A minibinder against a Neolewinella DUF2384 protein

The starting design was a 64-residue minibinder with three helices, the first of which lay against the C-terminal part of a DUF2384 domain-containing protein from Neolewinella. All structures and binding effects described here were computed, not measured.

Target sequence: MSTMESLLQDIFPGQPLDSRADLIALSRGGISMKEVHRLLAALSLTLREISRILPVSERQLNRYRDDDTLRKDLSSHLIQLVELFEQGYAVFGKEKFDRWVRTENRAIDNNRPIDLMDTPIGIDLINDIVGRVAHGVYS

Starting binder: SVADLDDDDFVVWMNYYFLAYIGAERGKSSPEDIFTEEEYEELEEMLAKNNMDFDEFLRAFARR

Modelled complex:
């Protein structure tokens, strides 16, 4: 029984996004600034937060037109971010996951999990923790 | 389950799990090596309040 809309489908409507090949093709084409705005809304991220995750300032982001596309590396990074949030939201719900990623954590030198998402390695770490909790810790 | 905790307890659980995960990667094998006494007490109180046992939490230390 599946009734869930995926975040990927909400942000990037009108295309198949069921496989790694689909996501590779999406990243190579570059995601549009219009799709970035949908991403921010879906993930409840501010422009300031996304500018810290990407190596792109708020000022630079504000200069894009809606039809402008991001470079492949930035697009790939944002697709990984969406996948992480989709998993976090599916496992814990939006409110809990959003709150947790913005809470300082001694394990990471009092940074917040969201502060690690500026690298693919940081996204992989958070994703591994969420996955372990989803599969390895049951009551 | 963890998803059923209230929001405050959820954050406590996840942060201590993260701490255990990182400690295990660094070769630590017990809560005494990772948590302060206050953290350990907070975790134990939260687990007891929610009828959760410590053993499920400690699986973060298991390496495979």
């Amino acid at each position: 029984m599946s009734t869930m809309e995926s975040l990927l489908q909400d942000i990037f409507p009108g295309q198949p996004l069921d496989s790694r090949a689909d996501l590779i093709a999406l990243s190579r084409g570059g995601i549009s600034m219009k799709e970035v705005h949908r991403l921010l809304a879906a993930l409840s991220l501010t422009l300031r937060e996304i500018s810290r995750i990407l190596p792109v300032s708020e000022r630079q982001l504000n200069r894009y037109r809606d039809d402008d596309t991001l470079r492949k590396d930035l697009s790939s990074h944002l697709i990984q971010l969406v996948e992480l949030f989709e998993q976090g939201y599916a496992v814990f719900g939006k409110e809990k996951f959003d709150r947790w990623v913005r809470t300082e954590n001694r394990a990471i030198d009092n940074n917040r999990p969201i502060d690690l998402m500026d690298t693919p390695i940081g996204i992989d770490l958070i994703n591994d923790i969420v996955g372990r909790v989803a599969h390895g810790v049951y009551s | 389950s963890v998803a059923d905790l209230d929001d405050d307890d959820f954050v406590v659980w996840m942060n201590y799990y993260f701490l255990a995960y990182i400690g295990a990667e660094r070769g630590k094998s017990s809560p005494e090596d990772i948590f302060t006494e206050e953290e350990y007490e907070e975790l134990e109180e939260m687990l007891a309040k929610n009828n959760m046992d410590f053993d499920e939490f400690l699986r973060a230390f298991a390496r495979r």

Binder residues Phe10, Met14 and Phe18 covered a hydrophobic patch around target Phe92, Trp100 and Ile129. Binder Asn15 and Tyr21 formed hydrogen bonds, and acidic side chains paired with target Lys96, Arg99 and Arg106. Throughout, residues numbered up to 64 are the binder's and higher numbers the target's. Each trial mutated the best design so far, the reference, and was compared with it.

Trial 1 made R63S in the binder's tail, where Arg63 had no lasting target contact. The binder was expected to bind about as tightly, and the reference stood. Ser63 only grazed target Arg132, probably too lightly to matter.

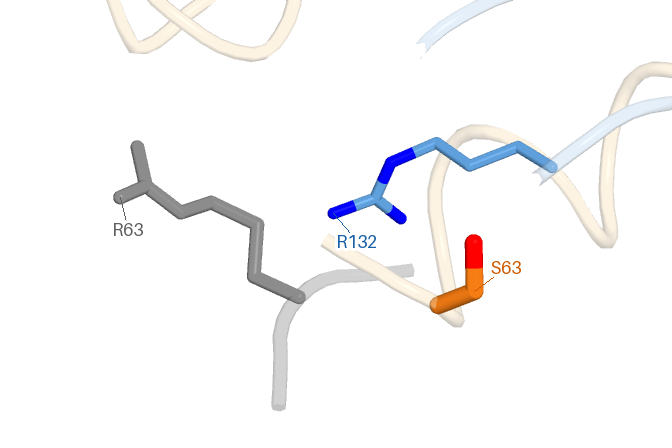
R63S near target Arg132, with the old binder overlaid on the new pose, the old side chain gray, the new orange and the target blue. Each close-up shows one of several predicted models, with close polar atoms joined by dashes; the text goes by what most predictions agree on, which may be fewer bonds.

Trial 2 combined F18L, L19I and F61Y. In the first helix, Phe18 had spanned a patch including target Trp100, Ile108, Leu125 and Ile129, and Leu19 had rested on Arg106 and Ala107. Phe61, in the third helix, had no persistent contact. The predicted result was an improvement, and this became the reference. Leu18 touched only Asn105 and Ile108, Ile19 kept the same partners, and Tyr61 stayed unengaged. Binder Asn15 gained a backbone hydrogen bond to Asn105 and lost its bond to Glu104. The smaller leucine may have let the helix settle better, but no mutation was isolated.

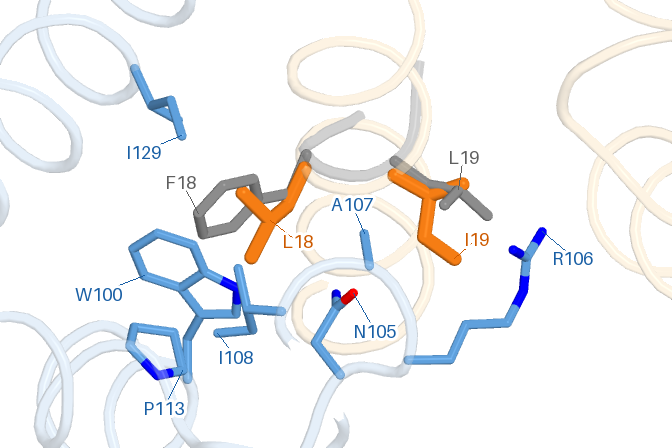
F18L and L19I beside target Trp100, Asn105, Arg106 and Ile108.

Trial 3 repeated R63S, with Arg63 now brushing target Arg132. Binding was predicted to be maintained, and the mutation was not kept. Serine made the same faint contact, suggesting a peripheral role.

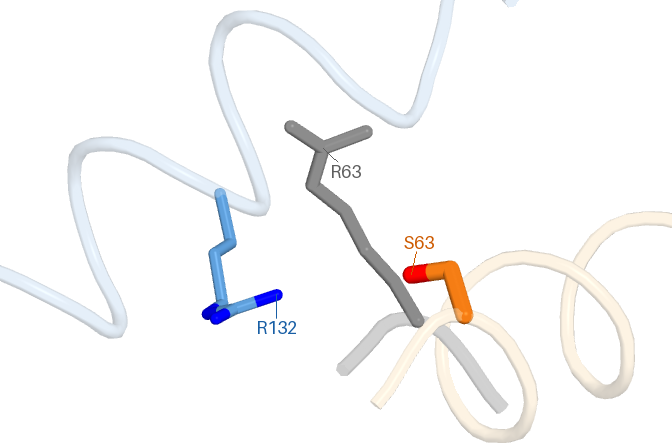
R63S beside target Arg132.

Trial 4 made D7E at the start of the first helix, where Asp7 had formed a salt bridge with target Lys96 while lying near the like-charged Glu95. The binder was expected to bind just as tightly, so the reference remained. The longer Glu7 lay along Lys96 and Arg99 and paired with the latter, while binder Ala3 gained backbone hydrogen bonds to Lys96 and Tyr138. Swapping salt bridges was apparently an even trade.

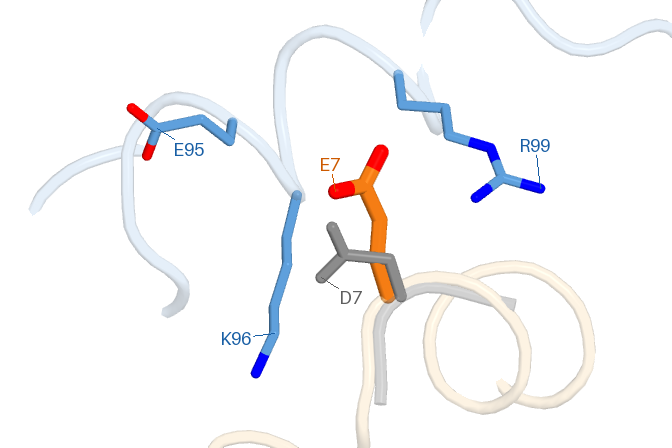
D7E among target Glu95, Lys96 and Arg99.

Trial 5 combined V11L, M14W and R63Q. Val11 had touched target Arg99 and Thr103, Met14 had nestled among Phe92, Trp100 and Val133, and Arg63 had grazed Arg132. The prediction was a large setback, and the set was dropped. Leu11 met Arg99 and Trp100, Trp14 added Ile129, and Gln63 remained marginal. Binder Val2 lost Val133 and Asp7 its salt bridge, so extra central bulk may have loosened the N-terminal end.

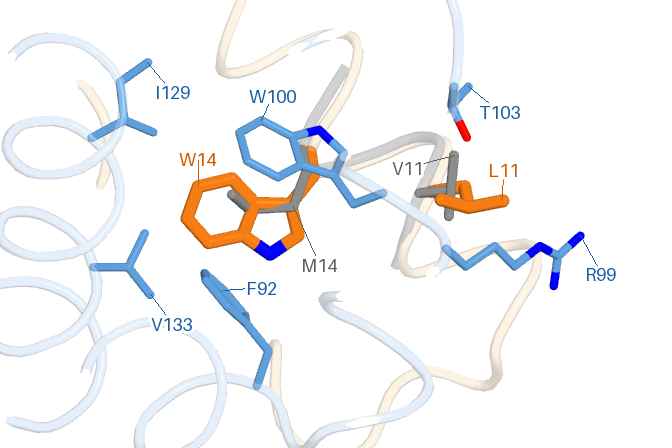
M14W and V11L against target Phe92, Arg99, Trp100 and Val133.

Trial 6 combined Y21I, E39A and E56D, one in each helix. Tyr21 had hydrogen-bonded to target Asp128 and leaned on Ile129 and Arg132, Glu39 had paired with Arg106, and Glu56 had brushed Val137. Predicted binding was greatly reduced, and the reference held. The variant could not be placed reliably on the target. Removing polar anchors on both flanks was a plausible cause.

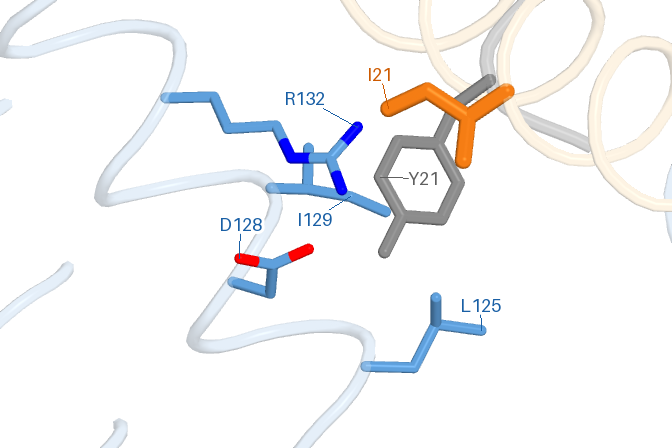
The Y21I site with target Leu125, Asp128, Ile129 and Arg132.

Trial 7 introduced D6W, M14L and I19Y. Asp6, just before the first helix, had skimmed target Lys96, Met14 had occupied the hydrophobic patch, and Ile19 had covered Arg106 and Ala107. The binder was expected to bind far less tightly and was discarded. Trp6 lay on Arg99, Trp100 and Thr103, Leu14 added Ile129 and Val130, and Tyr19 kept the same partners. The binder shifted, and Val2, Leu5 and Asp7 lost contacts, perhaps because the bulky tryptophan rearranged that end.

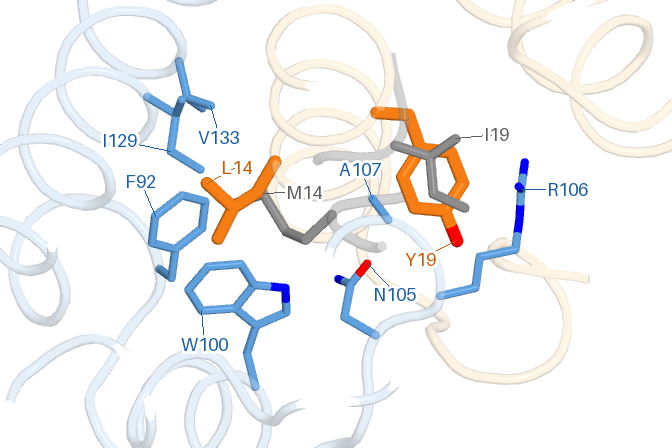
M14L and I19Y with target Phe92, Trp100, Arg106 and Ala107.

Trial 8 joined D7E with W13Y and E25R, all in the first helix. Asp7 had paired with target Lys96, Trp13 had touched Val133, and Glu25 had no stable partner. The computed outcome was an improvement, and all three were carried forward. Glu7 again paired with Arg99, Tyr13 kept Val133, and Arg25 sat near the like-charged Arg132. Binder Ala3 gained a backbone hydrogen bond to Lys96, and Leu18 reached Ile129. Since D7E alone had been neutral, the gain probably required at least one other mutation, though their contacts did not explain it.

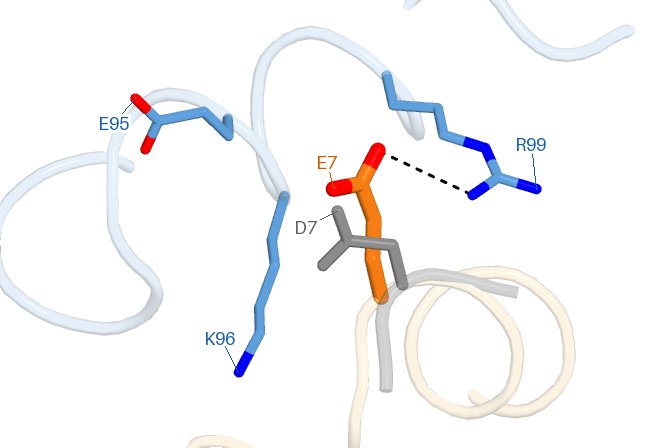
D7E with target Glu95, Lys96 and Arg99.

Trial 9 made L5M in the N-terminal loop, where Leu5 had hydrogen-bonded through its backbone to target Lys96. Modelled binding was maintained, and leucine stayed. Met5 kept the bond, which presumably depended little on the side chain.

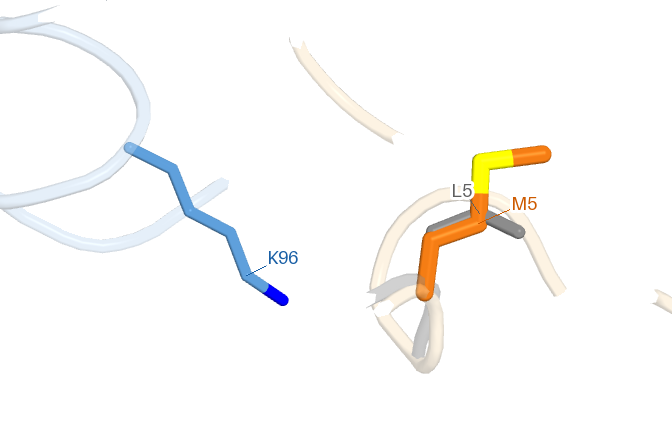
L5M beside target Lys96.

Trial 10 made Y17F midway along the first helix, removing the hydroxyl from a ring that had rested on target Ile129 and Val133. The binder was expected to bind more tightly and became the reference. Phe17 kept those contacts and added Arg132, which also gained a hydrogen bond with the backbone of binder Ala60. A plain ring likely suited this nonpolar surface, where a hydroxyl would be costly to bury.

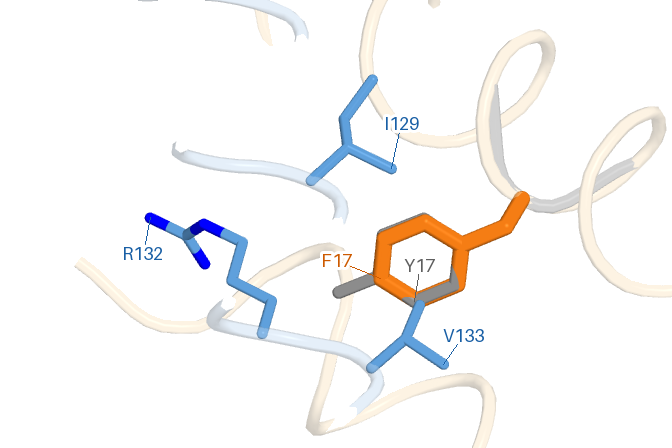
Y17F against target Ile129, Arg132 and Val133.

Trial 11 repeated L5M, with the Leu5 backbone still bonded to target Lys96. The prediction was a neutral change, which was not adopted. The bond survived, again suggesting a mainly backbone role, although binder Val11 lost touch with Trp100.

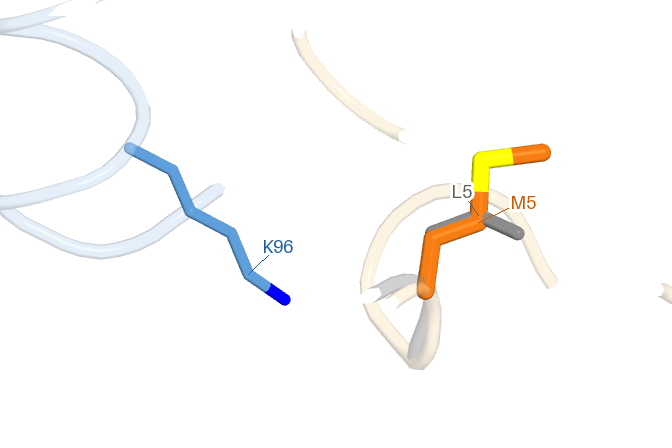
L5M and target Lys96.

Trial 12 combined E7T, N15T and F35I. Glu7 had paired with target Arg99, Asn15 had hydrogen-bonded to Trp100 and Asn105, and loop residue Phe35 had grazed Arg106. Predicted binding was reduced, and the set was rejected. Thr7 touched Glu95, Lys96 and Arg99 without a salt bridge, Thr15 kept only the backbone bond to Asn105, and Ile35 stayed marginal. The missing polar bonds may have mattered, as may Leu18's withdrawal from Ile108 and Ile129.

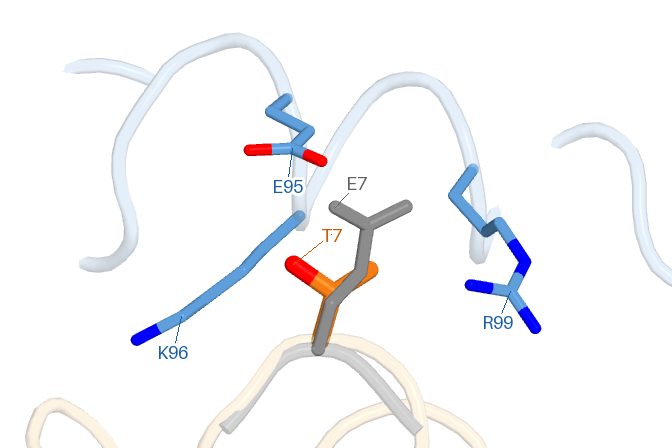
E7T among target Glu95, Lys96 and Arg99.

Trial 13 made F54Y in the third helix, where Phe54 had no sustained target contact. The binder was expected to bind about as tightly, leaving the reference unchanged. Tyr54 found no partner either, which probably explained the indifference.

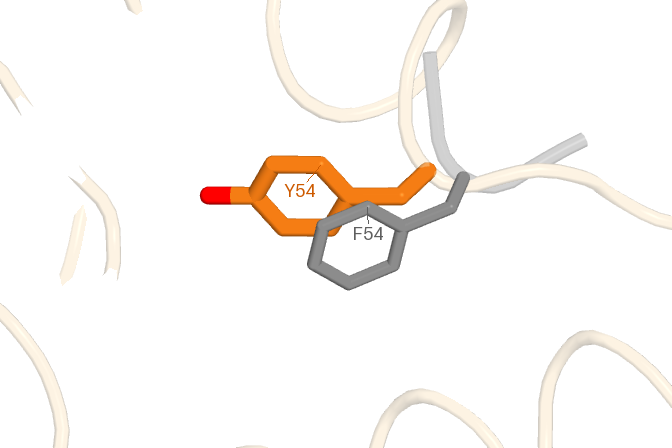
F54Y, with no target residue near enough to draw.

Trial 14 combined A3E with the reversions E7D and L18F. The Ala3 backbone had bonded to target Lys96, Glu7 had paired with Arg99, and Leu18 had touched Asn105, Ile108 and Ile129. The computed result was a setback, and none was kept. Glu3 lost the backbone bond, Asp7 returned to Lys96 near Glu95, and binder Ala60 lost its bond to Arg132. Phe18 spread onto Trp100, Pro113 and Leu125. As in trial 2, the leucine design fared better, hinting that fit outweighed coverage, though other mutations intervened both times.

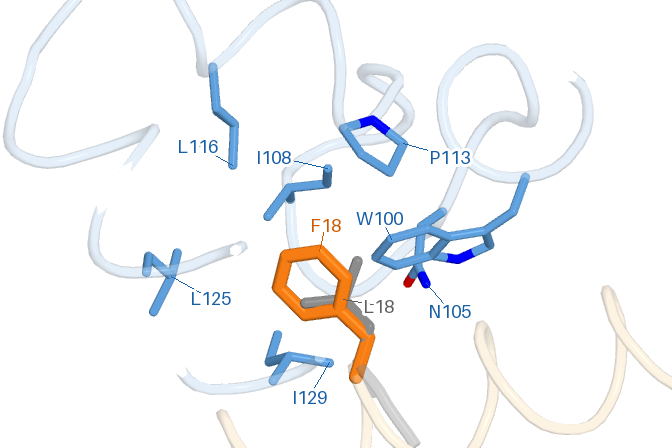
L18F among target Trp100, Ile108, Pro113, Leu125 and Ile129.

Trial 15 introduced V2L, F10V and I19V. Val2 had touched target Val133, Phe10 had lain on Phe92 and Lys96, and Ile19 on Arg106 and Ala107. Binding was predicted to be reduced, and the reference stayed. Leu2 added Phe92 and Val137, Val19 kept the same partners, and Val10 no longer reached Phe92. Losing that aromatic pairing was a possible cause.

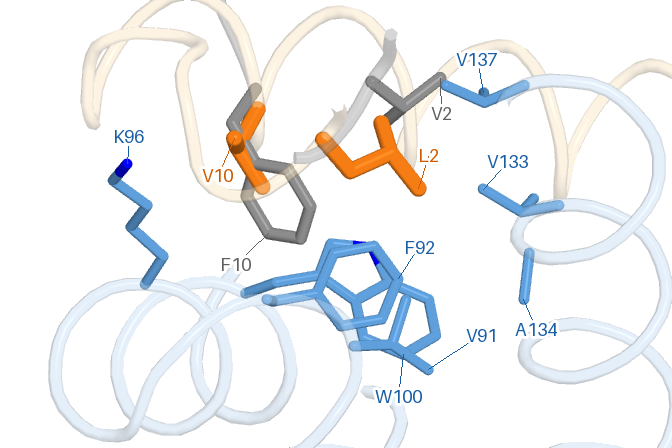
V2L and F10V near target Phe92, Lys96, Val133 and Val137.

Trial 16 combined N15E, F35D and R64E. Asn15 had bonded to target Trp100 and Asn105, while Phe35 and the terminal Arg64 had brushed Arg106 and Arg132, respectively. The binder was expected to bind far less tightly and was set aside. Glu15 traded the hydrogen bonds for a salt bridge with Arg106, which lost its bond to the backbone of binder Ile34. Asp35 and Glu64 had no lasting partners. New charge pairs, including binder Arg25 with Asp128, apparently could not replace the lost bonds.

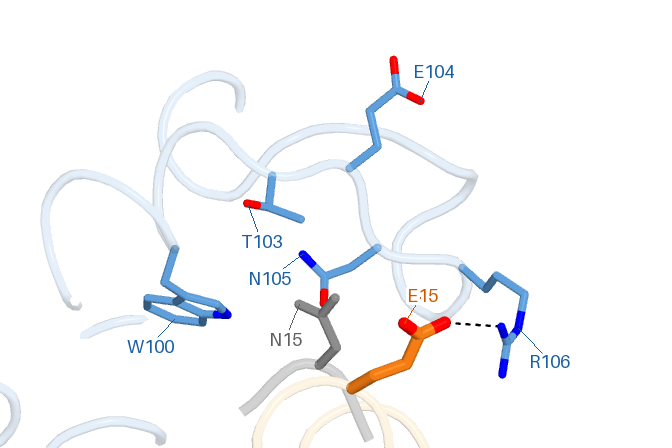
N15E beside target Trp100, Asn105 and Arg106.

The best design came from trial 10 and carried D7E, W13Y, Y17F, F18L, L19I, E25R and F61Y. It was predicted to bind far better than the start, with a confidently modelled interface.

Final binder: SVADLDEDDFVVYMNYFLIAYIGARRGKSSPEDIFTEEEYEELEEMLAKNNMDFDEFLRAYARR

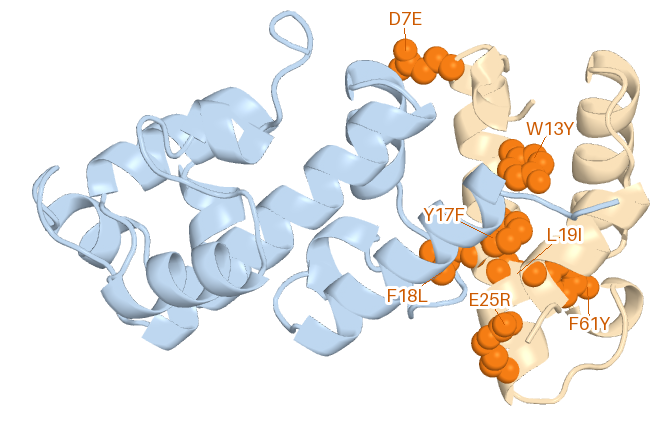
The final complex, with the target pale blue, the binder pale orange and the mutated side chains as orange spheres.

The predictions favored a first helix with a closely fitted nonpolar face: Phe10 on target Phe92, Val11 and Met14 around Trp100, Leu18 on Ile108 and Ile129, and Ile19 on Arg106 and Ala107. Phenylalanine over tyrosine at position 17 was the only gain traced to a single mutation. Around this face, the favored designs kept hydrogen bonds from binder Asn15 to Trp100 and from Tyr21 to Asp128, with acids at positions 7 and 8 facing Arg99 and at 39 facing Arg106. Positions 5, 54 and 63 tolerated the single mutations tried. On the evidence of combined mutations, the predictions disfavored added bulk at 6, 11, 14 and 18, a small residue at 10, and replacement of the polar anchors at 15, 21 and 39.